# Nanobody variants against a DUF1492 domain-containing protein

The target is a DUF1492 domain-containing protein from Lachnoanaerobaculum.

Target sequence: MNSAKAELMEVRRLCLKIYQLTREKEALLGITKKTSSNERVQTSAGNGGIEAVVVERERIQKNIDKTVSLYMNKRQQIIDRIHRTDKEAYIQVLYKRYIEGKKYEEMKREMHYEVSYLKKLHGKALNAYTNVMDKE

Starting nanobody, numbered sequentially along the chain: EVQLVESGGGLVQPGGSLRLSCTASGMDFLIYLIGWYRQAPGNQRELAATILFDGETPYADSVKGRFTISRDKNTVYLQMNSLKPEDTAVYYCHLFLISSSGSSRTYWGQGTQVTVSS

A model of the two together, with the target as the first chain:
Amino acid sequence: MNSAKAELMEVRRLCLKIYQLTREKEALLGITKKTSSNERVQTSAGNGGIEAVVVERERIQKNIDKTVSLYMNKRQQIIDRIHRTDKEAYIQVLYKRYIEGKKYEEMKREMHYEVSYLKKLHGKALNAYTNVMDKE
Amino acid sequence: EVQLVESGGGLVQPGGSLRLSCTASGMDFLIYLIGWYRQAPGNQRELAATILFDGETPYADSVKGRFTISRDKNTVYLQMNSLKPEDTAVYYCHLFLISSSGSSRTYWGQGTQVTVSS
Repeated sequence: MNSAKAELMEVRRLCLKIYQLTREKEALLGITKKTSSNERVQTSAGNGGIEAVVVERERIQKNIDKTVSLYMNKRQQIIDRIHRTDKEAYIQVLYKRYIEGKKYEEMKREMHYEVSYLKKLHGKALNAYTNVMDKE
Repeated sequence: EVQLVESGGGLVQPGGSLRLSCTASGMDFLIYLIGWYRQAPGNQRELAATILFDGETPYADSVKGRFTISRDKNTVYLQMNSLKPEDTAVYYCHLFLISSSGSSRTYWGQGTQVTVSS
């Protein structure tokens, strides 16, 4: 995998991680109000009850916060590098693709280029991005 | 102050349609994760639909093909078609906001009841 593309995709990976952690955290809300279907509420169960759910939600929240910090730092690094490619077409392709998360068909409509040309431009933009990374 | 205003719930017969909306106010323009959760009485709160950072819109398997999530600036919509009794739940707008300064907050709407009954 091109190292520039791998770095640019890292922002998307961090966003997906935030999403997954958020889903896991919010899935625990139902557990605090429900015991097994065969039992009445067991609110006094130590680590298996309400206290354990609160602790686990806080553990997940700390991971969310850490991941958000990584995401914002990486996003800013990538945005700065994208701008240093210094050609407007490269900046637009990389920004729309990796920061705005747009697919080629959306970019075709917005930039008024054929998808085949956008793929070629994207490859050139990745090379320019790689040169920015190498000089740092 | 961030506020979420939900609307569009109600009572509908099976096979009917509803459109939920959630408008966020009092925030900057960086909204990264926004979606709809739902919770039926006695059940856990589950994701129904969300819009990811890359524009993908994952749906719970139980609603695929019937629900469509979309966003226009500060308003997110959930178009619910071909409604079934098992869709009966309180629907919550869920906003995970990352501000331009990098701080993050989670916001929930008050919930809107959707009831599907014959």

All structures and binding outcomes here are computed, not measured.

## 1. His94Trp + Gly102Leu

The effect of His94Trp + Gly102Leu on predicted binding, judged against the starting design, is a large reduction. In CDR3, His94 grazes target Thr22 and Glu26, and Gly102 grazes Val68 and Met72. The variant cannot be placed reliably, perhaps because the added bulk does not fit. The starting sequence remains the working design.

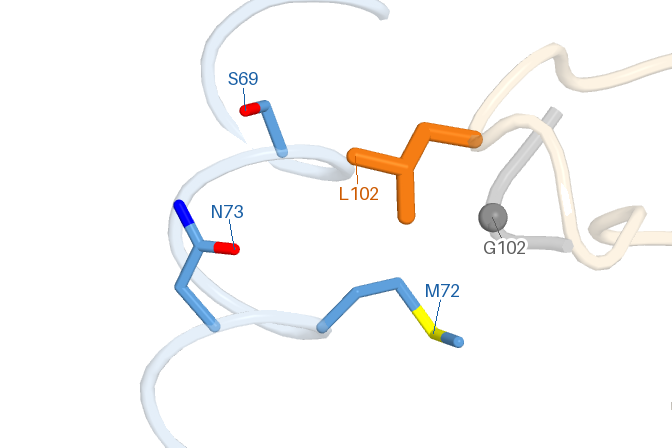
Gly102Leu near target Ser69, Met72 and Asn73, with the old side chain gray, the new one orange and target residues blue. Only one of the repeated predictions is pictured each time, with dashes for its possible hydrogen bonds; the text goes by what most predictions agree on, which may be fewer bonds.

## 2. Tyr32Met + Ser104Asp

The Tyr32Met + Ser104Asp form is predicted to grip the target less tightly. CDR1's Tyr32 has no stable contact to lose, while CDR3's Ser104 rests on target Val68. The new pose is uncertain, but a charge beside that hydrophobic residue could be costly. Neither swap is kept.

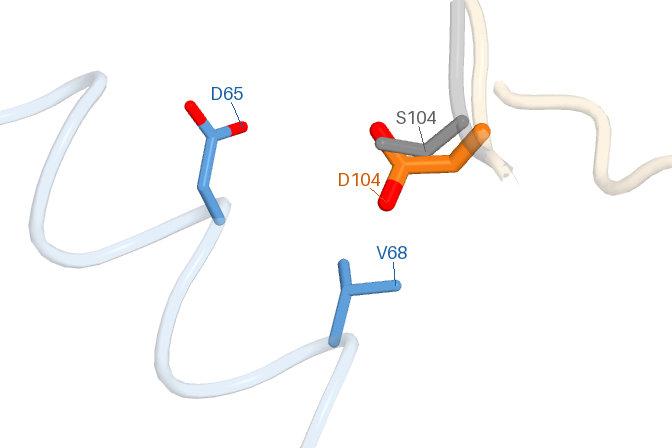
Ser104Asp overlaid on the earlier pose, near target Asp65 and Val68.

## 3. Phe53Ile + Phe96Ile

When you put Phe53Ile + Phe96Ile into the binder, predicted affinity falls. Phe53 in CDR2 meets target Cys15, and Phe96 in CDR3 covers Ile18, Ile64 and Val68. No dependable pose emerges; shorter, branched isoleucines may fail to fill the rings' space. Both phenylalanines stay.

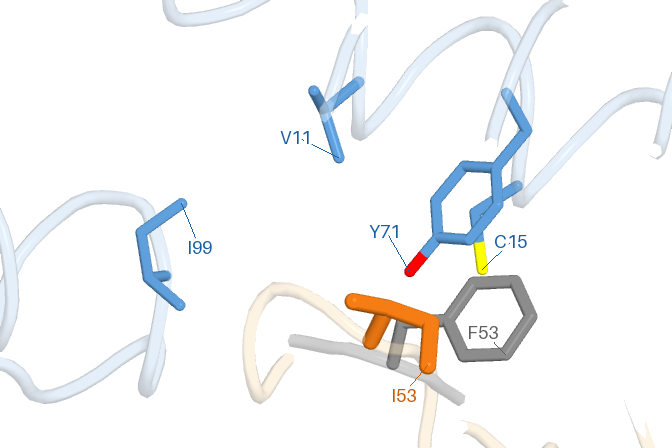
Phe53Ile with target Val11, Cys15, Tyr71 and Ile99.

## 4. Leu52Ile + Phe53Leu

The effect of Leu52Ile + Phe53Leu on predicted binding is roughly neutral. In CDR2, Ile52 keeps leucine's contact with target Tyr19 and adds Cys15, while position 53 moves from Cys15 to Tyr71. Binder Leu30 also reaches Met72, and Glu56 pairs with Arg12. The loop seems to trade contacts evenly, and the working design stands.

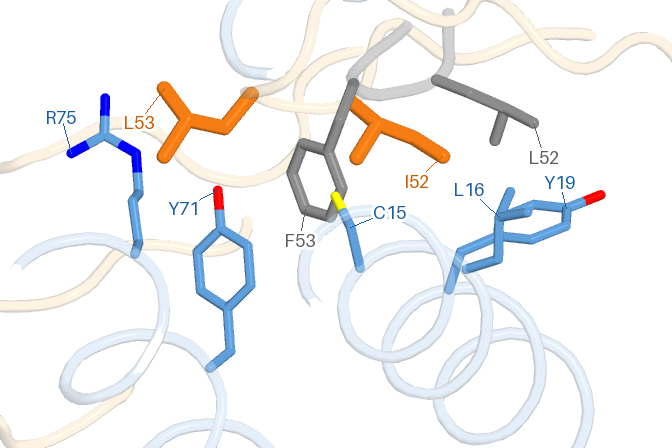
Leu52Ile and Phe53Leu among target Cys15, Tyr19 and Tyr71.

## 5. Phe53Tyr + Asp54Glu

The Phe53Tyr + Asp54Glu form is expected to hold the target less tightly. Beforehand, Phe53 touches target Cys15 and its CDR2 neighbor Asp54 makes a salt bridge with Arg12. The variant's placement is unreliable. Glutamate keeps the charge, but its extra length may spoil the bridge. Both swaps are dropped.

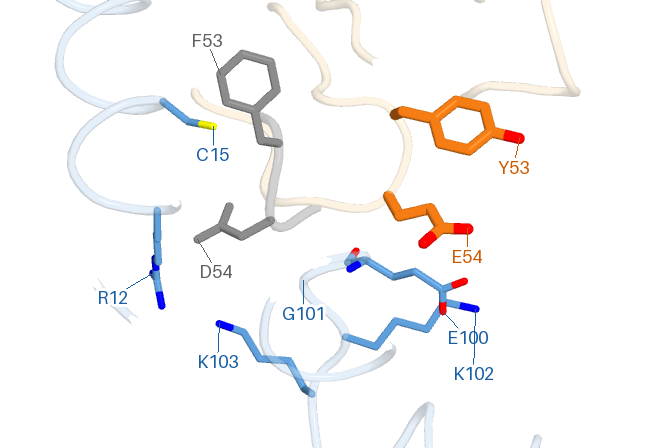
Phe53Tyr and Asp54Glu overlaid on the earlier pose, near target Arg12, Cys15 and Glu100.

## 6. Leu33Arg + Phe96Leu

With Leu33Arg + Phe96Leu, predicted affinity falls. The binder docks differently: position 33 in CDR1 loses target Tyr19, and position 96 leaves Ile18, Ile64 and Val68, only brushing Arg75. Adding charge and removing a ring plausibly undermine the hydrophobic center of the interface. The working design is unchanged.

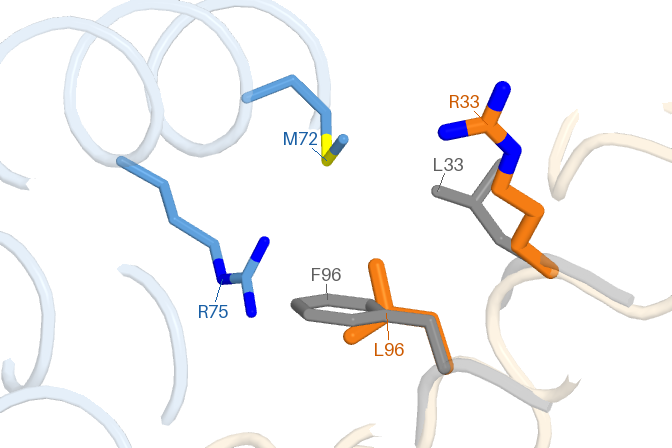
Leu33Arg and Phe96Leu near target Met72 and Arg75, with the old binder overlaid on the new pose.

## 7. Phe53Tyr + Pro58Phe

The effect of Phe53Tyr + Pro58Phe on predicted binding is an improvement. Tyr53 retains target Cys15 and adds Glu100. At position 58 in CDR2, proline touches Tyr19, whereas phenylalanine spans Leu16 and Tyr19. Binder Glu56 also gains a salt bridge with Arg12. Broader coverage of the target helix may help, though neither swap is isolated. This becomes the working design.

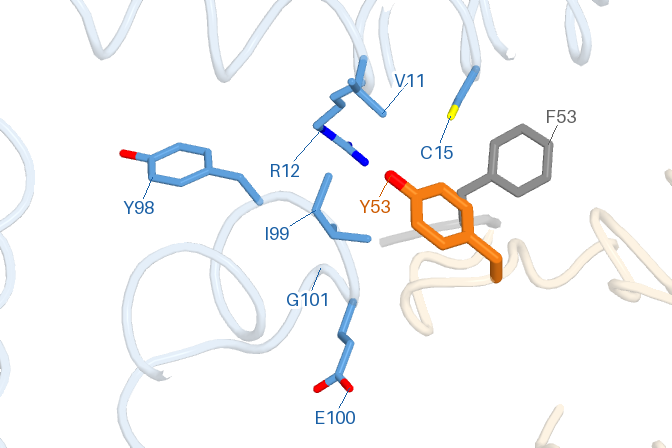
Phe53Tyr with target Arg12, Cys15 and Glu100.

## 8. Tyr53Met + Thr106Ser

The Tyr53Met + Thr106Ser form is predicted to grip much less tightly. Tyr53 lies against target Cys15 and Glu100, while CDR3's Thr106 only skims Glu26. With no trustworthy new pose, losing the ring is a plausible but unproven cause. Neither swap is carried forward.

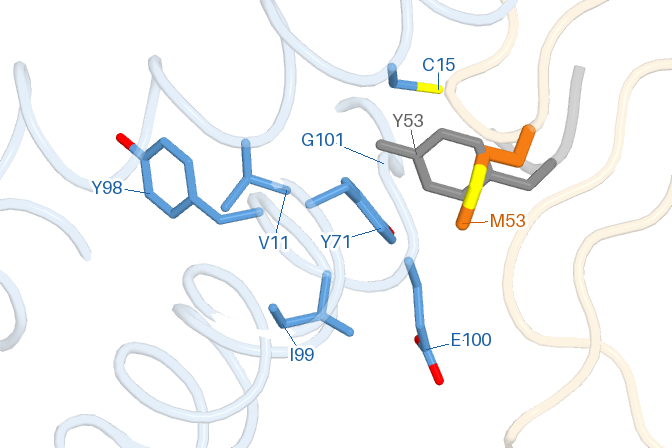
Tyr53Met near target Val11, Cys15 and Glu100.

## 9. Phe96Leu + Ser104Thr

When you introduce Phe96Leu + Ser104Thr, predicted affinity falls sharply. In the working design, Phe96 sits against target Ile18 and Ile64, and Ser104 lightly touches Asp65 and Val68. The new complex is poorly defined. As in variants 3 and 6, a smaller residue at 96 may leave a hydrophobic patch underfilled. The pair is discarded.

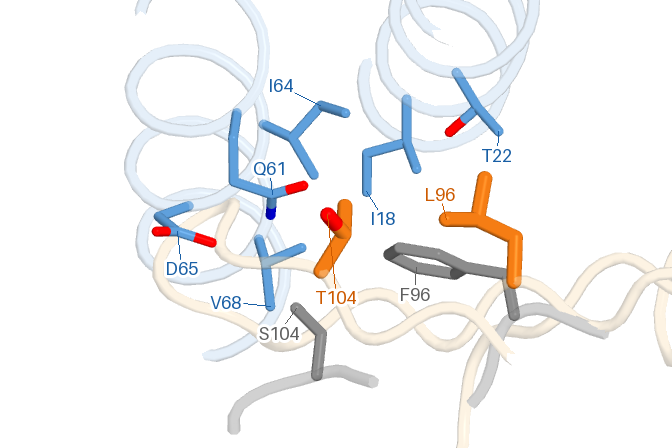
Phe96Leu and Ser104Thr overlaid on the earlier pose, near target Ile18, Ile64, Asp65 and Val68.

## 10. Asp54Glu + Phe58Trp

The effect of Asp54Glu + Phe58Trp on modelled binding is a large reduction. Asp54 pairs with target Arg12 and touches Gly101, while Phe58 covers Leu16 and Tyr19. Both swaps preserve chemical character but add size, so crowding may explain why no clear pose forms. The working design stays.

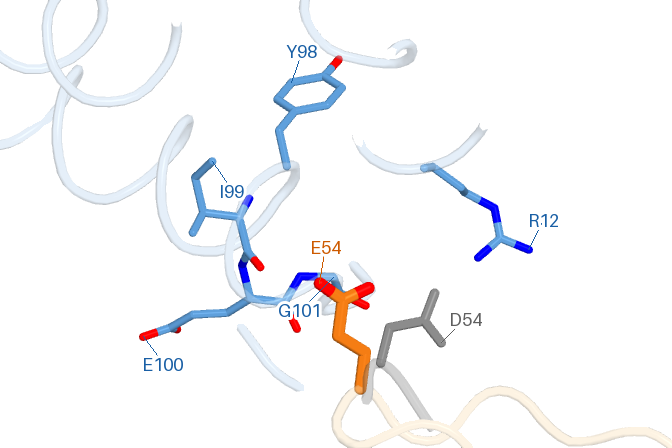
Asp54Glu overlaid on the earlier pose, near target Arg12 and Gly101.

## 11. Tyr53Phe + Glu56Gln

The Tyr53Phe + Glu56Gln form is predicted to grip far less tightly. Phe53 keeps target Cys15 but loses Glu100. Neutral Gln56 in CDR2 still touches Arg12 but cannot make glutamate's salt bridge, and binder framework Arg45 loses Leu29. The lost charge pair may contribute, but the swaps cannot be separated. Neither is kept.

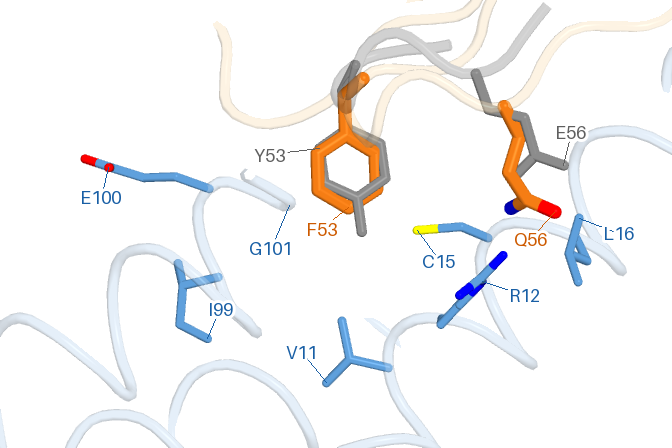
Tyr53Phe and Glu56Gln near target Arg12, Cys15 and Glu100.

## 12. Tyr53Leu + Phe58Tyr

Put Tyr53Leu + Phe58Tyr into the binder and predicted affinity drops steeply. The original rings contact target Cys15 and Glu100 (position 53) and Leu16 and Tyr19 (position 58); the new pose is uncertain. Leu53 was tolerated in variant 4, so the hydroxyl at 58, or the combination, may be responsible. Both swaps are dropped.

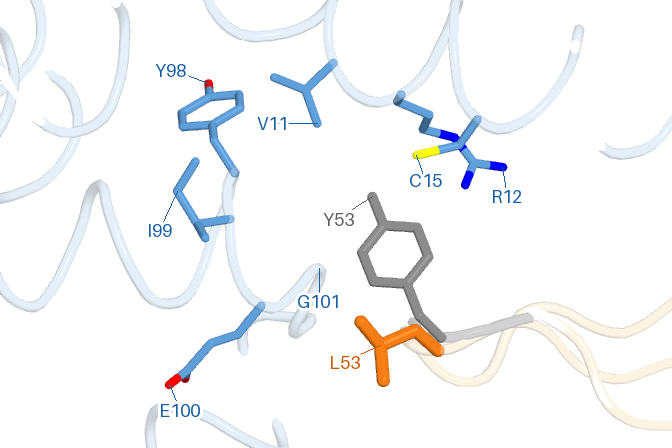
Tyr53Leu overlaid on the earlier pose, near target Cys15 and Glu100.

## 13. Asp54Ala + Ile98Val

The effect of Asp54Ala + Ile98Val on predicted binding is a large reduction. Alanine cannot reproduce Asp54's salt bridge to target Arg12, and valine trims the CDR3 side chain that meets Val68 and Tyr71. Either loss could explain the lack of a settled pose. The working design is unchanged.

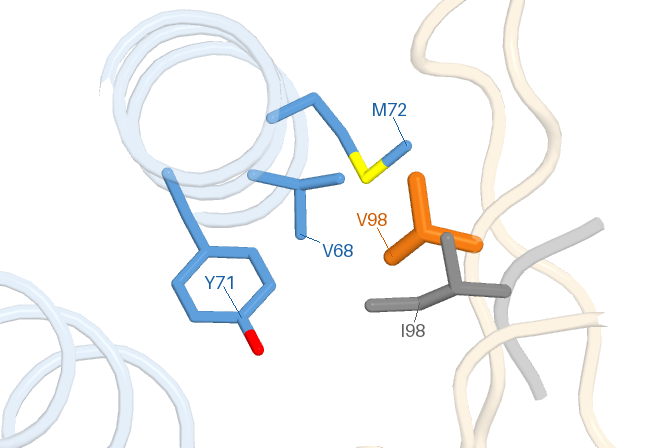
Ile98Val with target Val68, Tyr71 and Met72.

## 14. Leu30Ile + Tyr32Leu

The Leu30Ile + Tyr32Leu form is predicted to grip much more tightly. In CDR1, Leu30 only grazes target Tyr71, while Ile30 lightly touches Met72 and Arg75 too. Leu32 nestles against Cys15 and Tyr71, where tyrosine had no lasting contact. Binder Leu52 also gains Leu16, and Tyr53 gains Arg12 and Gly101. A compact hydrophobic residue at 32 may help both loops seat, although the credit belongs to the pair. This becomes the working design.

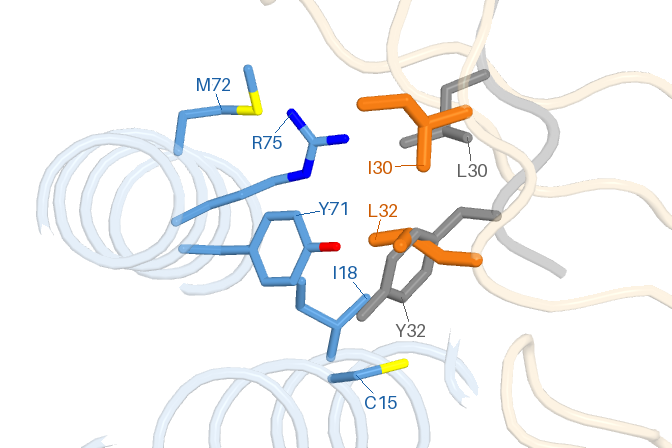
Leu30Ile and Tyr32Leu with target Cys15, Tyr71, Met72 and Arg75.

## 15. Thr50Arg + Tyr53Ser

When you add Thr50Arg + Tyr53Ser, predicted affinity falls sharply. The binder shifts to another pose. CDR2's position 50 loses target Tyr19, and Ser53 merely brushes Val68 where tyrosine met Arg12, Cys15, Glu100 and Gly101. Arginine may be too bulky for its site and serine too small. Neither is kept.

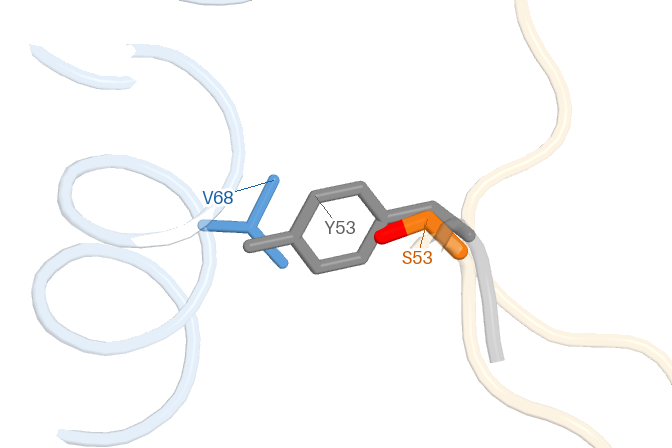
Tyr53Ser near target Val68, with the old binder overlaid on the new pose.

## 16. Phe58His + Ile98Leu

The effect of Phe58His + Ile98Leu on predicted binding is a reduction. In an altered pose, His58 loses target Leu16 and Tyr19, while Leu98 keeps Tyr71 but exchanges Val68 and Met72 for Cys15 and Ile18. A more polar ring and different branching may both fit the original sites poorly. The working design stands.

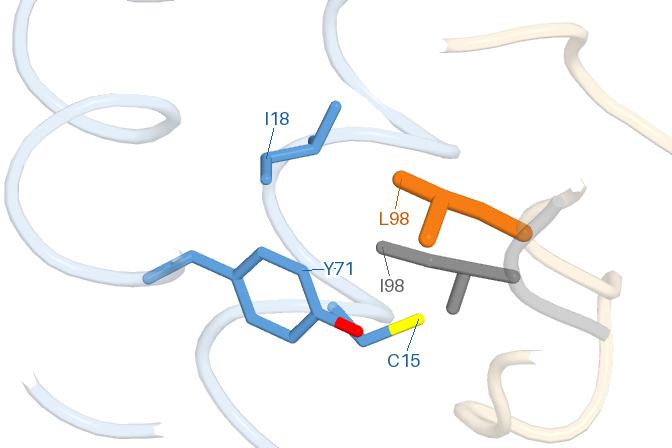
Ile98Leu with target Cys15, Ile18 and Tyr71, with the old binder overlaid on the new pose.

## 17. Leu33Phe + Tyr53Phe

The Leu33Phe + Tyr53Phe form is predicted to grip more tightly. Phe33 extends leucine's contact with target Tyr19 to Ile18 and Thr22. Phe53 keeps tyrosine's partners and adds Val11, so the hydroxyl appears dispensable here, despite variant 11. Binder Ile30 settles against Met72, Leu32 gains Ile18, and Thr50 hydrogen-bonds to Tyr19. Fuller packing seems to outweigh losing Asp54's contact with Gly101 and Glu56's salt bridge with Arg12. Both swaps are kept.

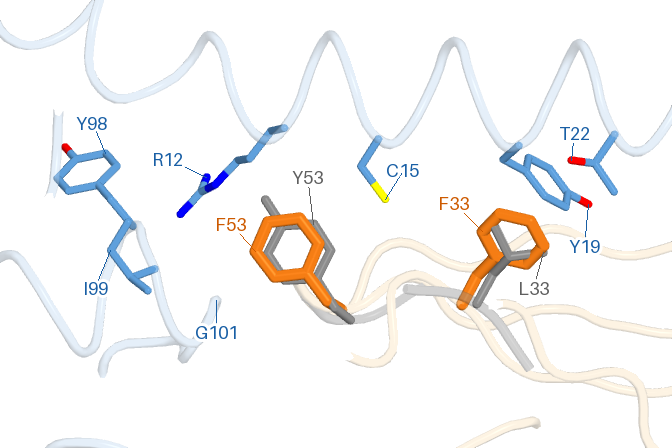
Leu33Phe and Tyr53Phe with target Arg12, Cys15, Tyr19 and Thr22.

## The final design

Variant 17 is the best overall, with a confidently modelled interface and far better predicted binding than the start. It carries Leu30Ile + Tyr32Leu + Leu33Phe + Pro58Phe, with position 53 back at phenylalanine.

Final sequence: EVQLVESGGGLVQPGGSLRLSCTASGMDFIILFIGWYRQAPGNQRELAATILFDGETFYADSVKGRFTISRDKNTVYLQMNSLKPEDTAVYYCHLFLISSSGSSRTYWGQGTQVTVSS

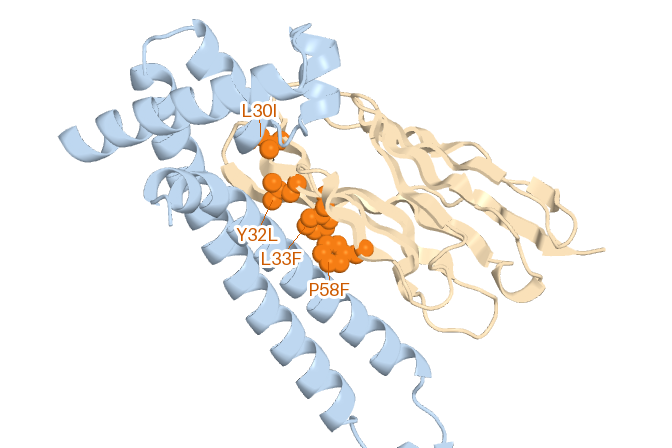
The whole final complex, with the target pale blue, the binder pale orange and side chains that differ from the start as orange spheres.

## What this target wants

The predictions favor close hydrophobic coverage of the target's helices around Cys15, Ile18, Tyr19, Val68 and Tyr71. Binder Phe33, Leu52 and Phe58 surround target Tyr19, with small, polar Thr50 supplying a hydrogen bond. Aliphatic Ile30, Leu32 and Ile98 cover the region around Tyr71 and Met72, and Phe96 spans Ile18, Ile64 and Val68. At the edges, binder position 53 does best with phenylalanine or tyrosine near Cys15 and Glu100, short acidic Asp54 pairs with Arg12, and framework Tyr37 and Trp108 meet Glu26.

Because every swap came in a pair, the cautions are inferences. The predictions disfavor arginine at binder positions 33 and 50, smaller aliphatic residues at 96, replacing Asp54 or Ile98, larger or more polar rings than phenylalanine at 58, and added bulk at 94, 102 or 104.